Researcher: The surface our binder covers is a long helical face of the Holin of 3TMs, for gene-transfer release: a stripe of aromatic and aliphatic side chains edged with lysines and arginines, with a loop at one end.

The target sequence is: MAFESAEIDPVKYGVLWQKVQDYERRFDEMSAKMDKMESNVEKLVALANQGRGGFWAGMAFVSFISSGVGFTLSWIKGH

The starting design, an 84-residue minibinder, is: SVEAMVRRVDARLEPIERRADRLKGEFDSLLARGESGEISPDEATRRATAALEATVEAVAEERRIVAAQVPKEFEELAEEHANN

This is the structural model for those sequences.
């Protein structure tokens, strides 16, 4: 074809450059998705840490609330 | 050639993009299941971290390959112009 038999068209050079810009945009979009996924991992890590320390604190808090329902009721009755 | 490079890069990049999209849905599911207690928080974190690391590595590797290959393709175009 004419491409292969003569020389490279300057338009073809420009098309390559546009493709490179398209790749950079696609890489940037994937990087943004990775940032969001990193935030989700941070939430999972917080949940896991919550499970270790928060499980014990949550169990203690639930036990305290169960025992302290009268305390809350006394506060309300003070009105 | 330039067209061969573009076809090759698009073919490699599309699966990585699809992987990132699937991973997002998987992350949302892992988060919900971890919050509900369906799976342990430690297991959800392990799966999410491993999947994220694998995807980050795939994206970074492909970016490095493209960055190294693009200058060669521009140089090849210039040589074809000069020689033909």
């Amino acid at each position: 074809m004419a491409f292969e038999s003569a020389e490279i068209d300057p338009v073809k050079y420009g098309v390559l450059w546009q493709k490179v810009q398209d790749y950079e945009r696609r890489f940037d979009e994937m990087s943004a998705k990775m940032d969001k996924m990193e935030s989700n991992v941070e939430k999972l890590v917080a949940l896991a840490n919550q499970g270790r320390g928060g499980f014990w604190a949550g169990m203690a808090f639930v036990s305290f609330i169960s025992s302290g329902v009268g305390f809350t009721l006394s506060w309300i009755k003070g009105h | 050639s330039v067209e061969a490079m573009v076809r090759r890069v698009d073919a490699r990049l599309e699966p990585i993009e699809r992987r990132a999209d699937r991973l997002k849905g998987e992350f949302d599911s892992l988060l919900a299941r971890g919050e509900s207690g369906e799976i342990s928080p430690d297991e959800a974190t392990r799966r999410a971290t491993a999947a994220l690391e694998a995807t980050v590595e795939a994206v970074a590797e492909e970016r490095r390959i493209v960055a190294a290959q693009v200058p060669k393709e521009f140089e090849e175009l210039a040589e074809e112009h000069a020689n033909n």

How do they fit together?

Modeller: The binder lays two helices along that face, covering the target from about E7 to R52. The complexes are modelled and the binding outcomes predicted from them, so neither is measured. Each step compares one change in the binder with the template, meaning the best design so far.

Researcher: What happens to binding if we go with T45F?

Modeller: It is predicted to stay roughly unchanged. T45, on the binder's second helix, hydrogen-bonds to the backbone of target L44. Phenylalanine gives up that bond and rests against target V41, L44 and V45. The added nonpolar contact may just offset the loss, and the template keeps T45.

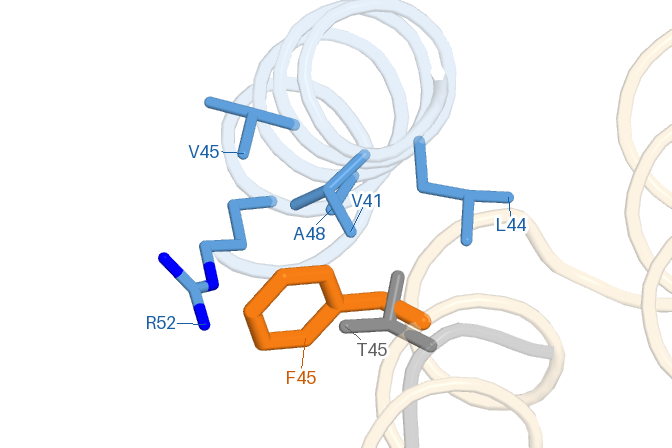
T45F near target V41, L44, V45, A48 and R52, with the old side chain gray, the new one orange and target residues blue. Dashes in these pictures mark polar contacts in a single prediction; a bond that most other predictions lack is treated as absent in the text.

Researcher: Suppose D21W is introduced into the binder. What happens to its binding?

Modeller: It is expected to weaken. D21, on the first helix, forms a salt bridge with target K33. Tryptophan cannot replace that charge pairing, which may be the cost, but the variant's placement is too uncertain to describe its contacts. D21 stays.

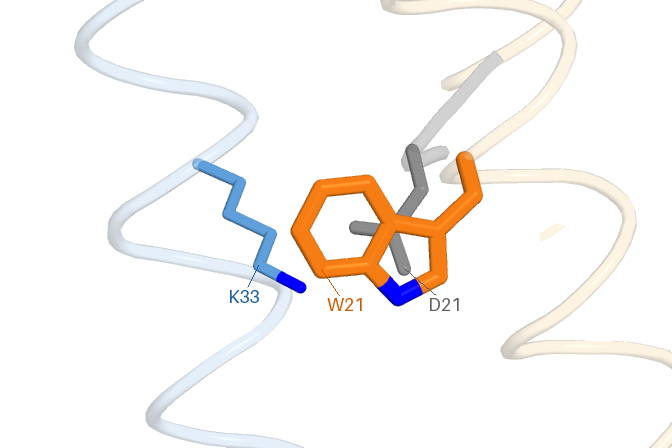
D21W beside target K33, with the variant laid onto the earlier design's pose.

Researcher: Would E62A be a gain or a loss for binding to the target?

Modeller: A predicted gain. Both glutamate and alanine at this second-helix position touch target F27, and a small nonpolar group plausibly suits that ring better than a carboxylate, which prefers water. Contacts also shift elsewhere. Binder L13 moves from target R26 and F27 to Y23, binder V66 also reaches target Y23, and binder L31 meets target N40, while binder L23 leaves target M37. A62 enters the template.

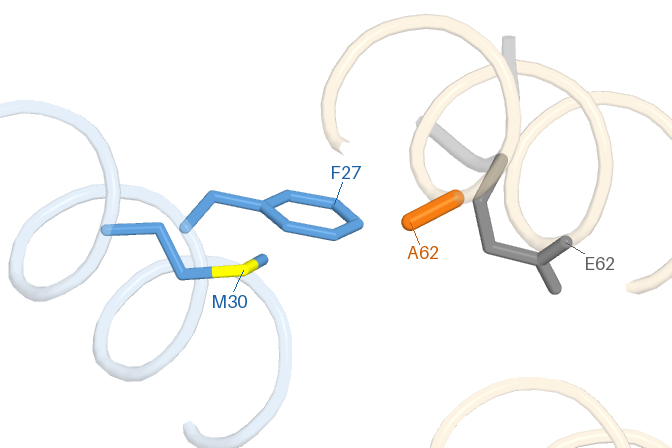
E62A with target F27 and M30.

Researcher: Would the E73M variant bind the target less well than the template?

Modeller: No, it is predicted to bind better. E73, further along the second helix, lies against target L16, and methionine keeps that partner. A flexible, uncharged side chain is probably a better match for leucine. Salt bridges also appear between binder D10 and target K19, and between binder E35 and target K43. The template now carries A62 and M73.

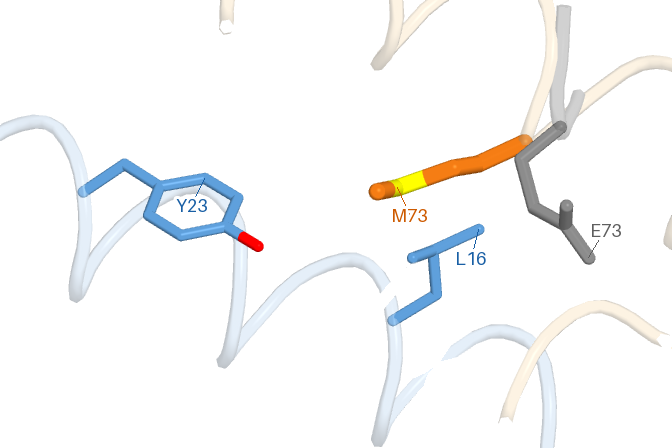
E73M with target L16 and Y23.

Researcher: Evaluate the effect of D10I on the binder's affinity for the target.

Modeller: Predicted affinity falls sharply. From the first helix, D10 forms salt bridges with target K19 and R26 and a hydrogen bond with target Y23. Isoleucine's side chain can do neither, and the variant has no reliable modelled position on the target. Losing that polar network is the likely cause, so the template keeps D10.

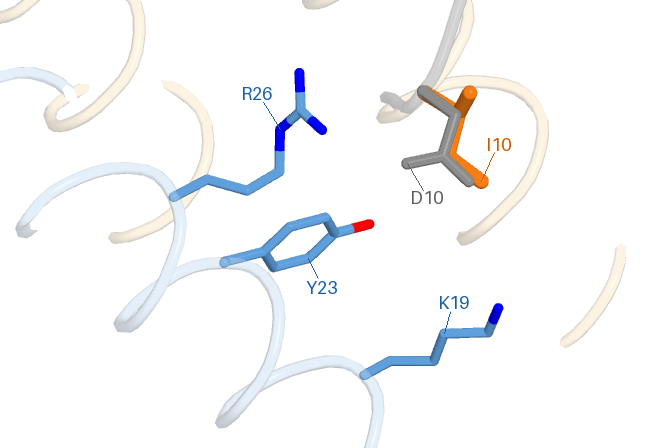
D10I with target K19, Y23 and R26.

Researcher: Give me a call on D10P: keep, cut, or indifferent?

Modeller: Cut; computed binding is far worse, and it is unclear how this variant would sit. Proline also removes the carboxylate that engages target K19, Y23 and R26. Lacking a backbone amide hydrogen, it may disturb the helix too, though isoleucine shows that a large loss needs no helix breaker.

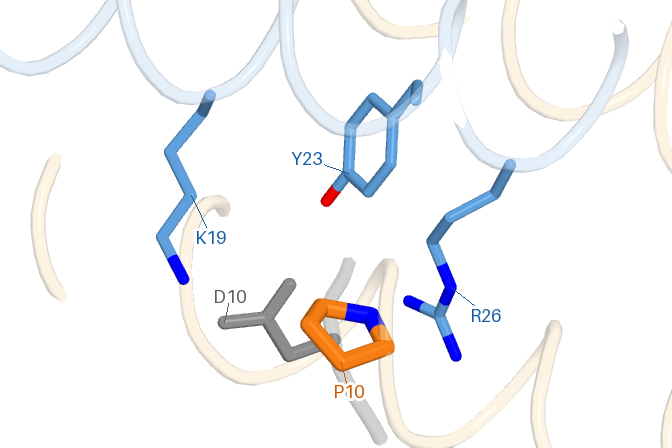
D10P with target K19, Y23 and R26.

Researcher: What happens to binding with D10N?

Modeller: It gets weaker in the prediction, though less drastically. Asparagine is close to aspartate in size and shape but neutral. The salt bridges to target K19 and R26 vanish, and it only grazes target Y23. Together, these substitutions suggest that a small polar side chain helps here but the negative charge itself matters. D10 stays.

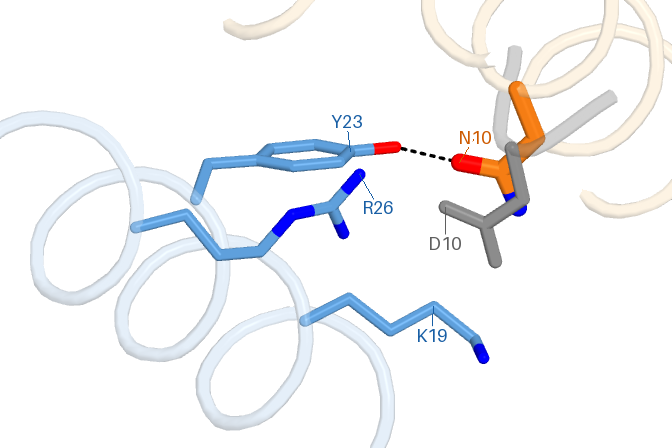
D10N with target K19, Y23 and R26.

Researcher: Suppose we introduce H81D. What would binding do?

Modeller: The prediction shows little change at all. H81, near the end of the second helix, leans on target E7 and I8 and hydrogen-bonds to the backbone of that E7. Aspartate bonds to the backbone of target D9 instead. This loop seems to accept either arrangement, and the template retains H81.

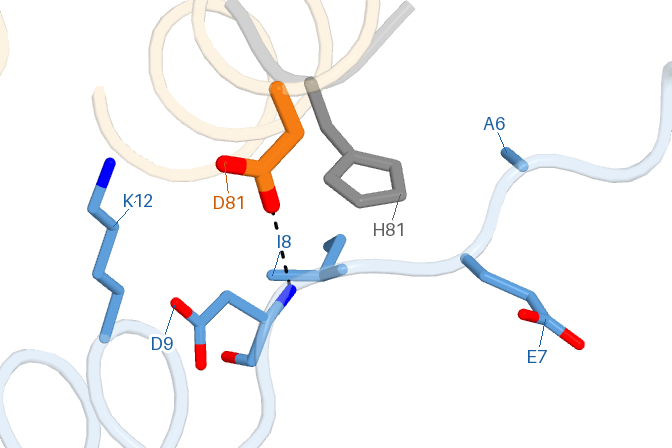
H81D with target A6, E7, I8, D9 and K12.

Researcher: Is F27S in the binder a gain or a loss?

Modeller: A large predicted gain. The binder's F27, on the first helix, lies against target M37, N40 and V41. Serine still touches target M37, and it hydrogen-bonds to target N40 through both side chain and backbone. The likely reading is that the asparagine's amide prefers a polar partner, and removing the bulky ring may also let the helix settle differently. Binder L13 and E17 gain packing against target R26, and binder A20 against target M30, while the bridge from binder E35 to target K43 goes. S27 joins A62 and M73 in the template.

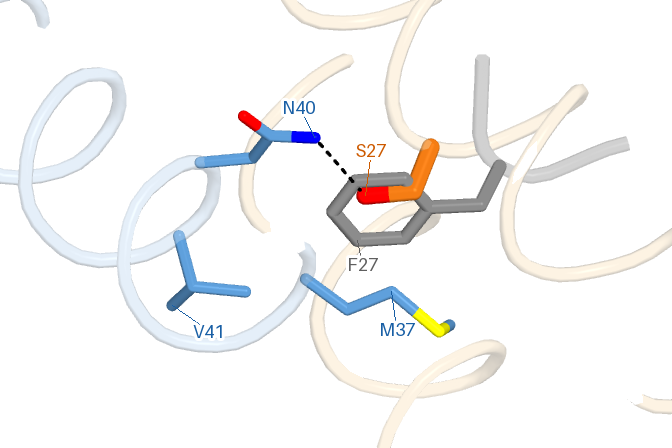
Binder F27S with target M37, N40 and V41.

Researcher: Would the A20G variant bind less well than this template?

Modeller: No, it is expected to bind about as well. A20, on the first helix, touches target M30, whereas glycine makes no lasting contact. Packing also lapses between binder E17 and target R26, and between binder A62 and target F27. These contacts don't explain why the outcome holds level. A20 stays.

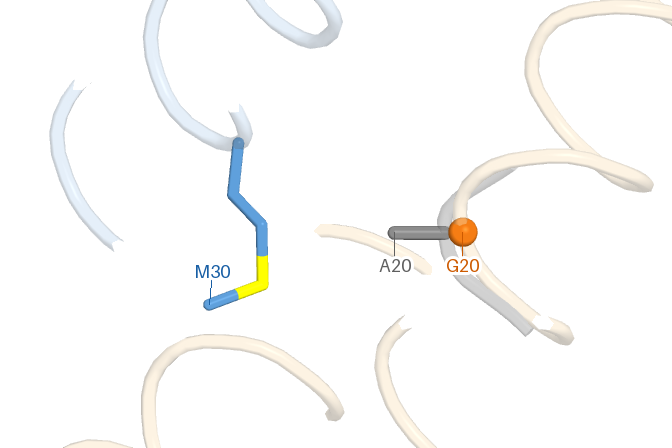
A20G with target M30.

Researcher: How does T55K affect affinity?

Modeller: Computed affinity decreases. T55, on the second helix, sits against target M34 and M37. Lysine keeps both and adds a hydrogen bond to the backbone of target M30, while binder R63 gains a salt bridge to target E24. However, binder E17 and A20 lose their packing against target R26 and M30 respectively, and binder T45 loses its bond to target L44. A long, charged side chain may fit poorly among methionines and unsettle other contacts. The template keeps T55.

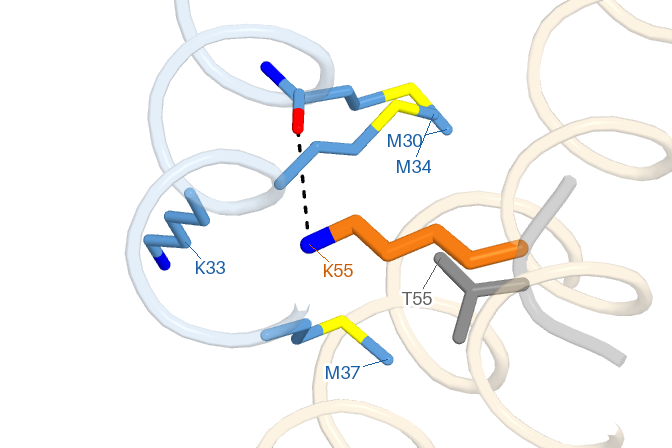
T55K with target M30, K33, M34 and M37.

Researcher: Your call on K24R: keep, cut, or indifferent?

Modeller: Indifferent; predicted binding is flat. K24, on the first helix, lies along target K33, K36 and M37, and arginine does the same. Both are long and positively charged, so they appear interchangeable here. K24 remains.

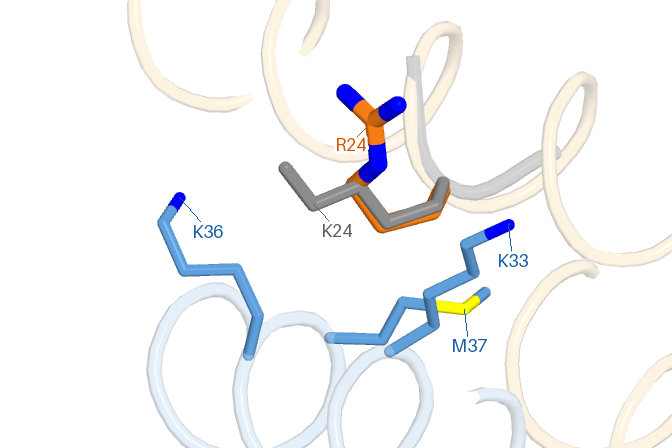
K24R with target K33, K36 and M37.

Researcher: What happens if we go with V66L?

Modeller: Nothing really; modelled binding is about the same. Leucine, like valine, meets target Y23 and F27 from the second helix. Binder L23, V59 and M73 pick up target M37, F27 and Y23 respectively, while binder L13 loses target R26. The aromatic patch seems to accommodate either side chain without rewarding the extra contact, so V66 stays.

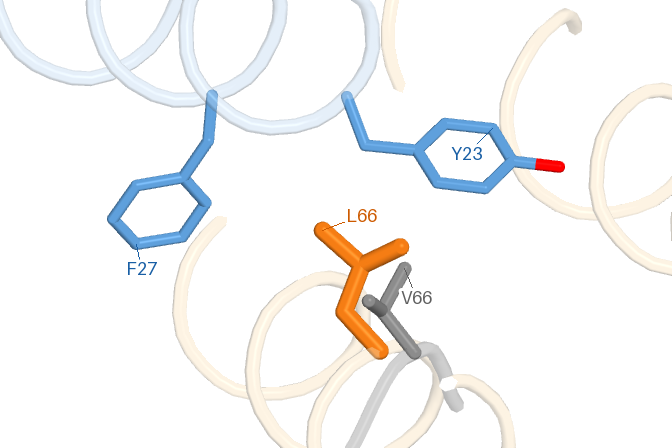
V66L with target Y23 and F27.

Researcher: Suppose the binder carries L52Y. What would happen to its binding?

Modeller: Probably very little, by the prediction. L52, on the second helix, contacts target M34, M37 and E38, and tyrosine has the same partners. There is apparently room for a ring, but its hydroxyl finds no new hydrogen bond to the target. The template retains L52.

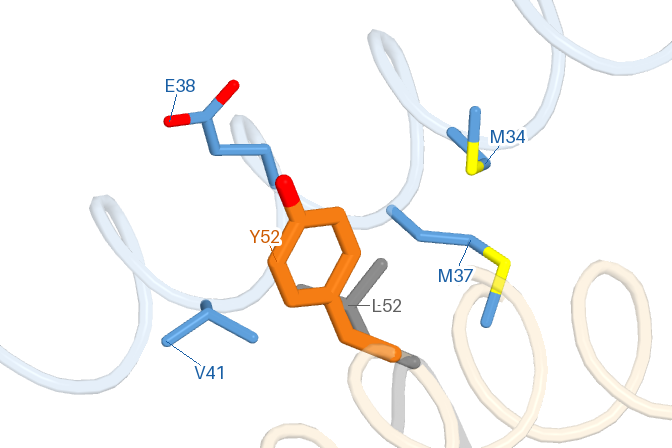
L52Y with target M34, M37, E38 and V41.

Researcher: Would K24G be a gain or a loss?

Modeller: Neither one, as computed. Lysine's contacts with target K33 and K36 disappear, and glycine merely brushes target M37. With arginine also neutral in effect, this side chain seems to add little overall. Perhaps its packing is offset by placing positive charge beside the target's lysines. K24 stays.

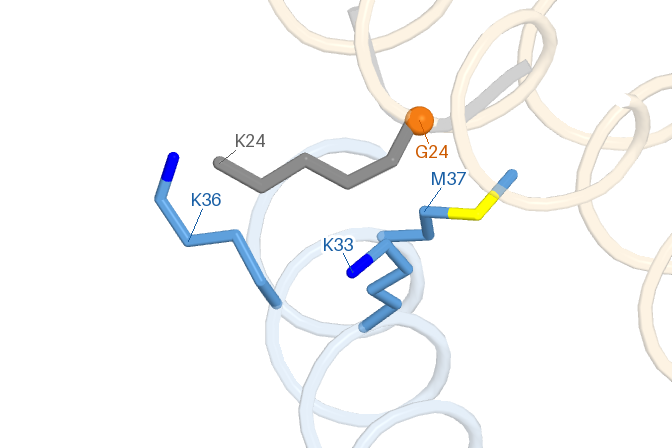
K24G with target K33, K36 and M37.

Researcher: Would the P41L variant bind less well than the template?

Modeller: No, about as well in the prediction. At the start of the second helix, proline and leucine both cover target L47 and A48, although with leucine binder T45 loses its bond to the backbone of target L44. Either nonpolar side chain seems adequate, and P41 remains.

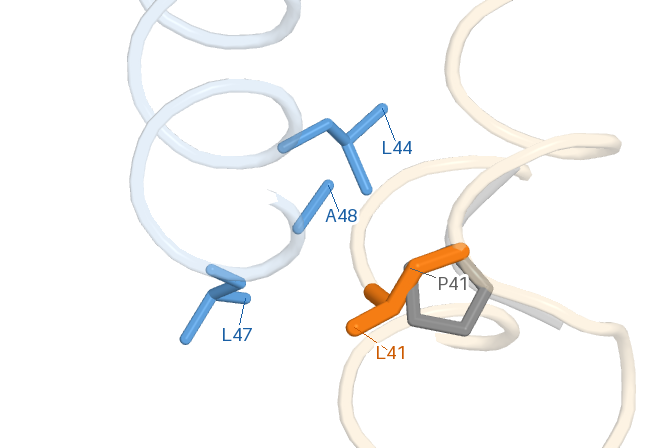
P41L with target L44, L47 and A48.

Researcher: Evaluate the effect of V9L on affinity.

Modeller: There is no discernible effect on predicted affinity. Valine and leucine both rest on target Y23 from the first helix. Binder H81 gains a hydrogen bond to the backbone of target A6, and binder L13 loses contact with target R26. Valine appears to cover the ring well enough, so the template is unchanged.

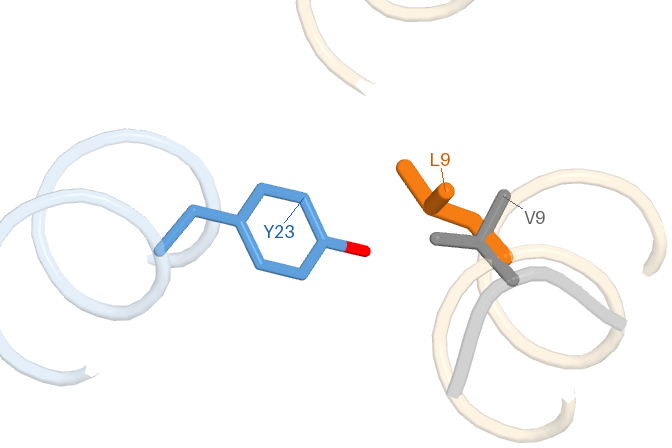
V9L with target Y23.

Researcher: Which design ranks highest across these steps?

Modeller: The one carrying E62A, E73M and F27S. It is predicted to bind far better than the start, with a confidently modelled interface.

Its sequence is: SVEAMVRRVDARLEPIERRADRLKGESDSLLARGESGEISPDEATRRATAALEATVEAVAEARRIVAAQVPKMFEELAEEHANN

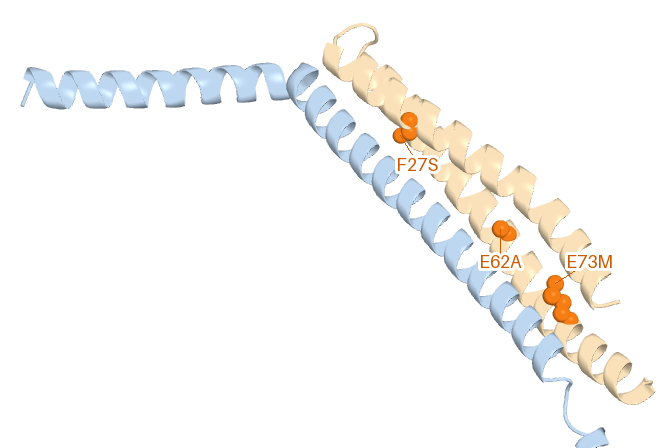
The whole final complex, with the target pale blue, the binder pale orange and the side chains from F27S, E62A and E73M as orange spheres.

Researcher: What does this target want from a binder?

Modeller: The predictions favor nonpolar side chains along its hydrophobic stripe. Alanine at binder position 62, against target F27, and methionine at 73, against target L16, both outrank glutamate. Binder L52, T55, V56 and V59 cover the target's methionines, while binder V66, V70, F74 and L77 continue toward its loop. Extra bulk at binder positions 9, 41, 45, 52 or 66 brings no clear predicted benefit.

Along the polar edge, they favor matched partners: aspartate at binder position 10 for target K19, Y23 and R26, aspartate at 21 for target K33, and a small hydrogen-bonding serine at 27 for target N40. Binder positions 20, 24 and 81 tolerate the changes tried. The predictions argue against removing either aspartate, especially D10, putting a large ring opposite target N40, or setting a lysine at binder position 55 among the target's methionines.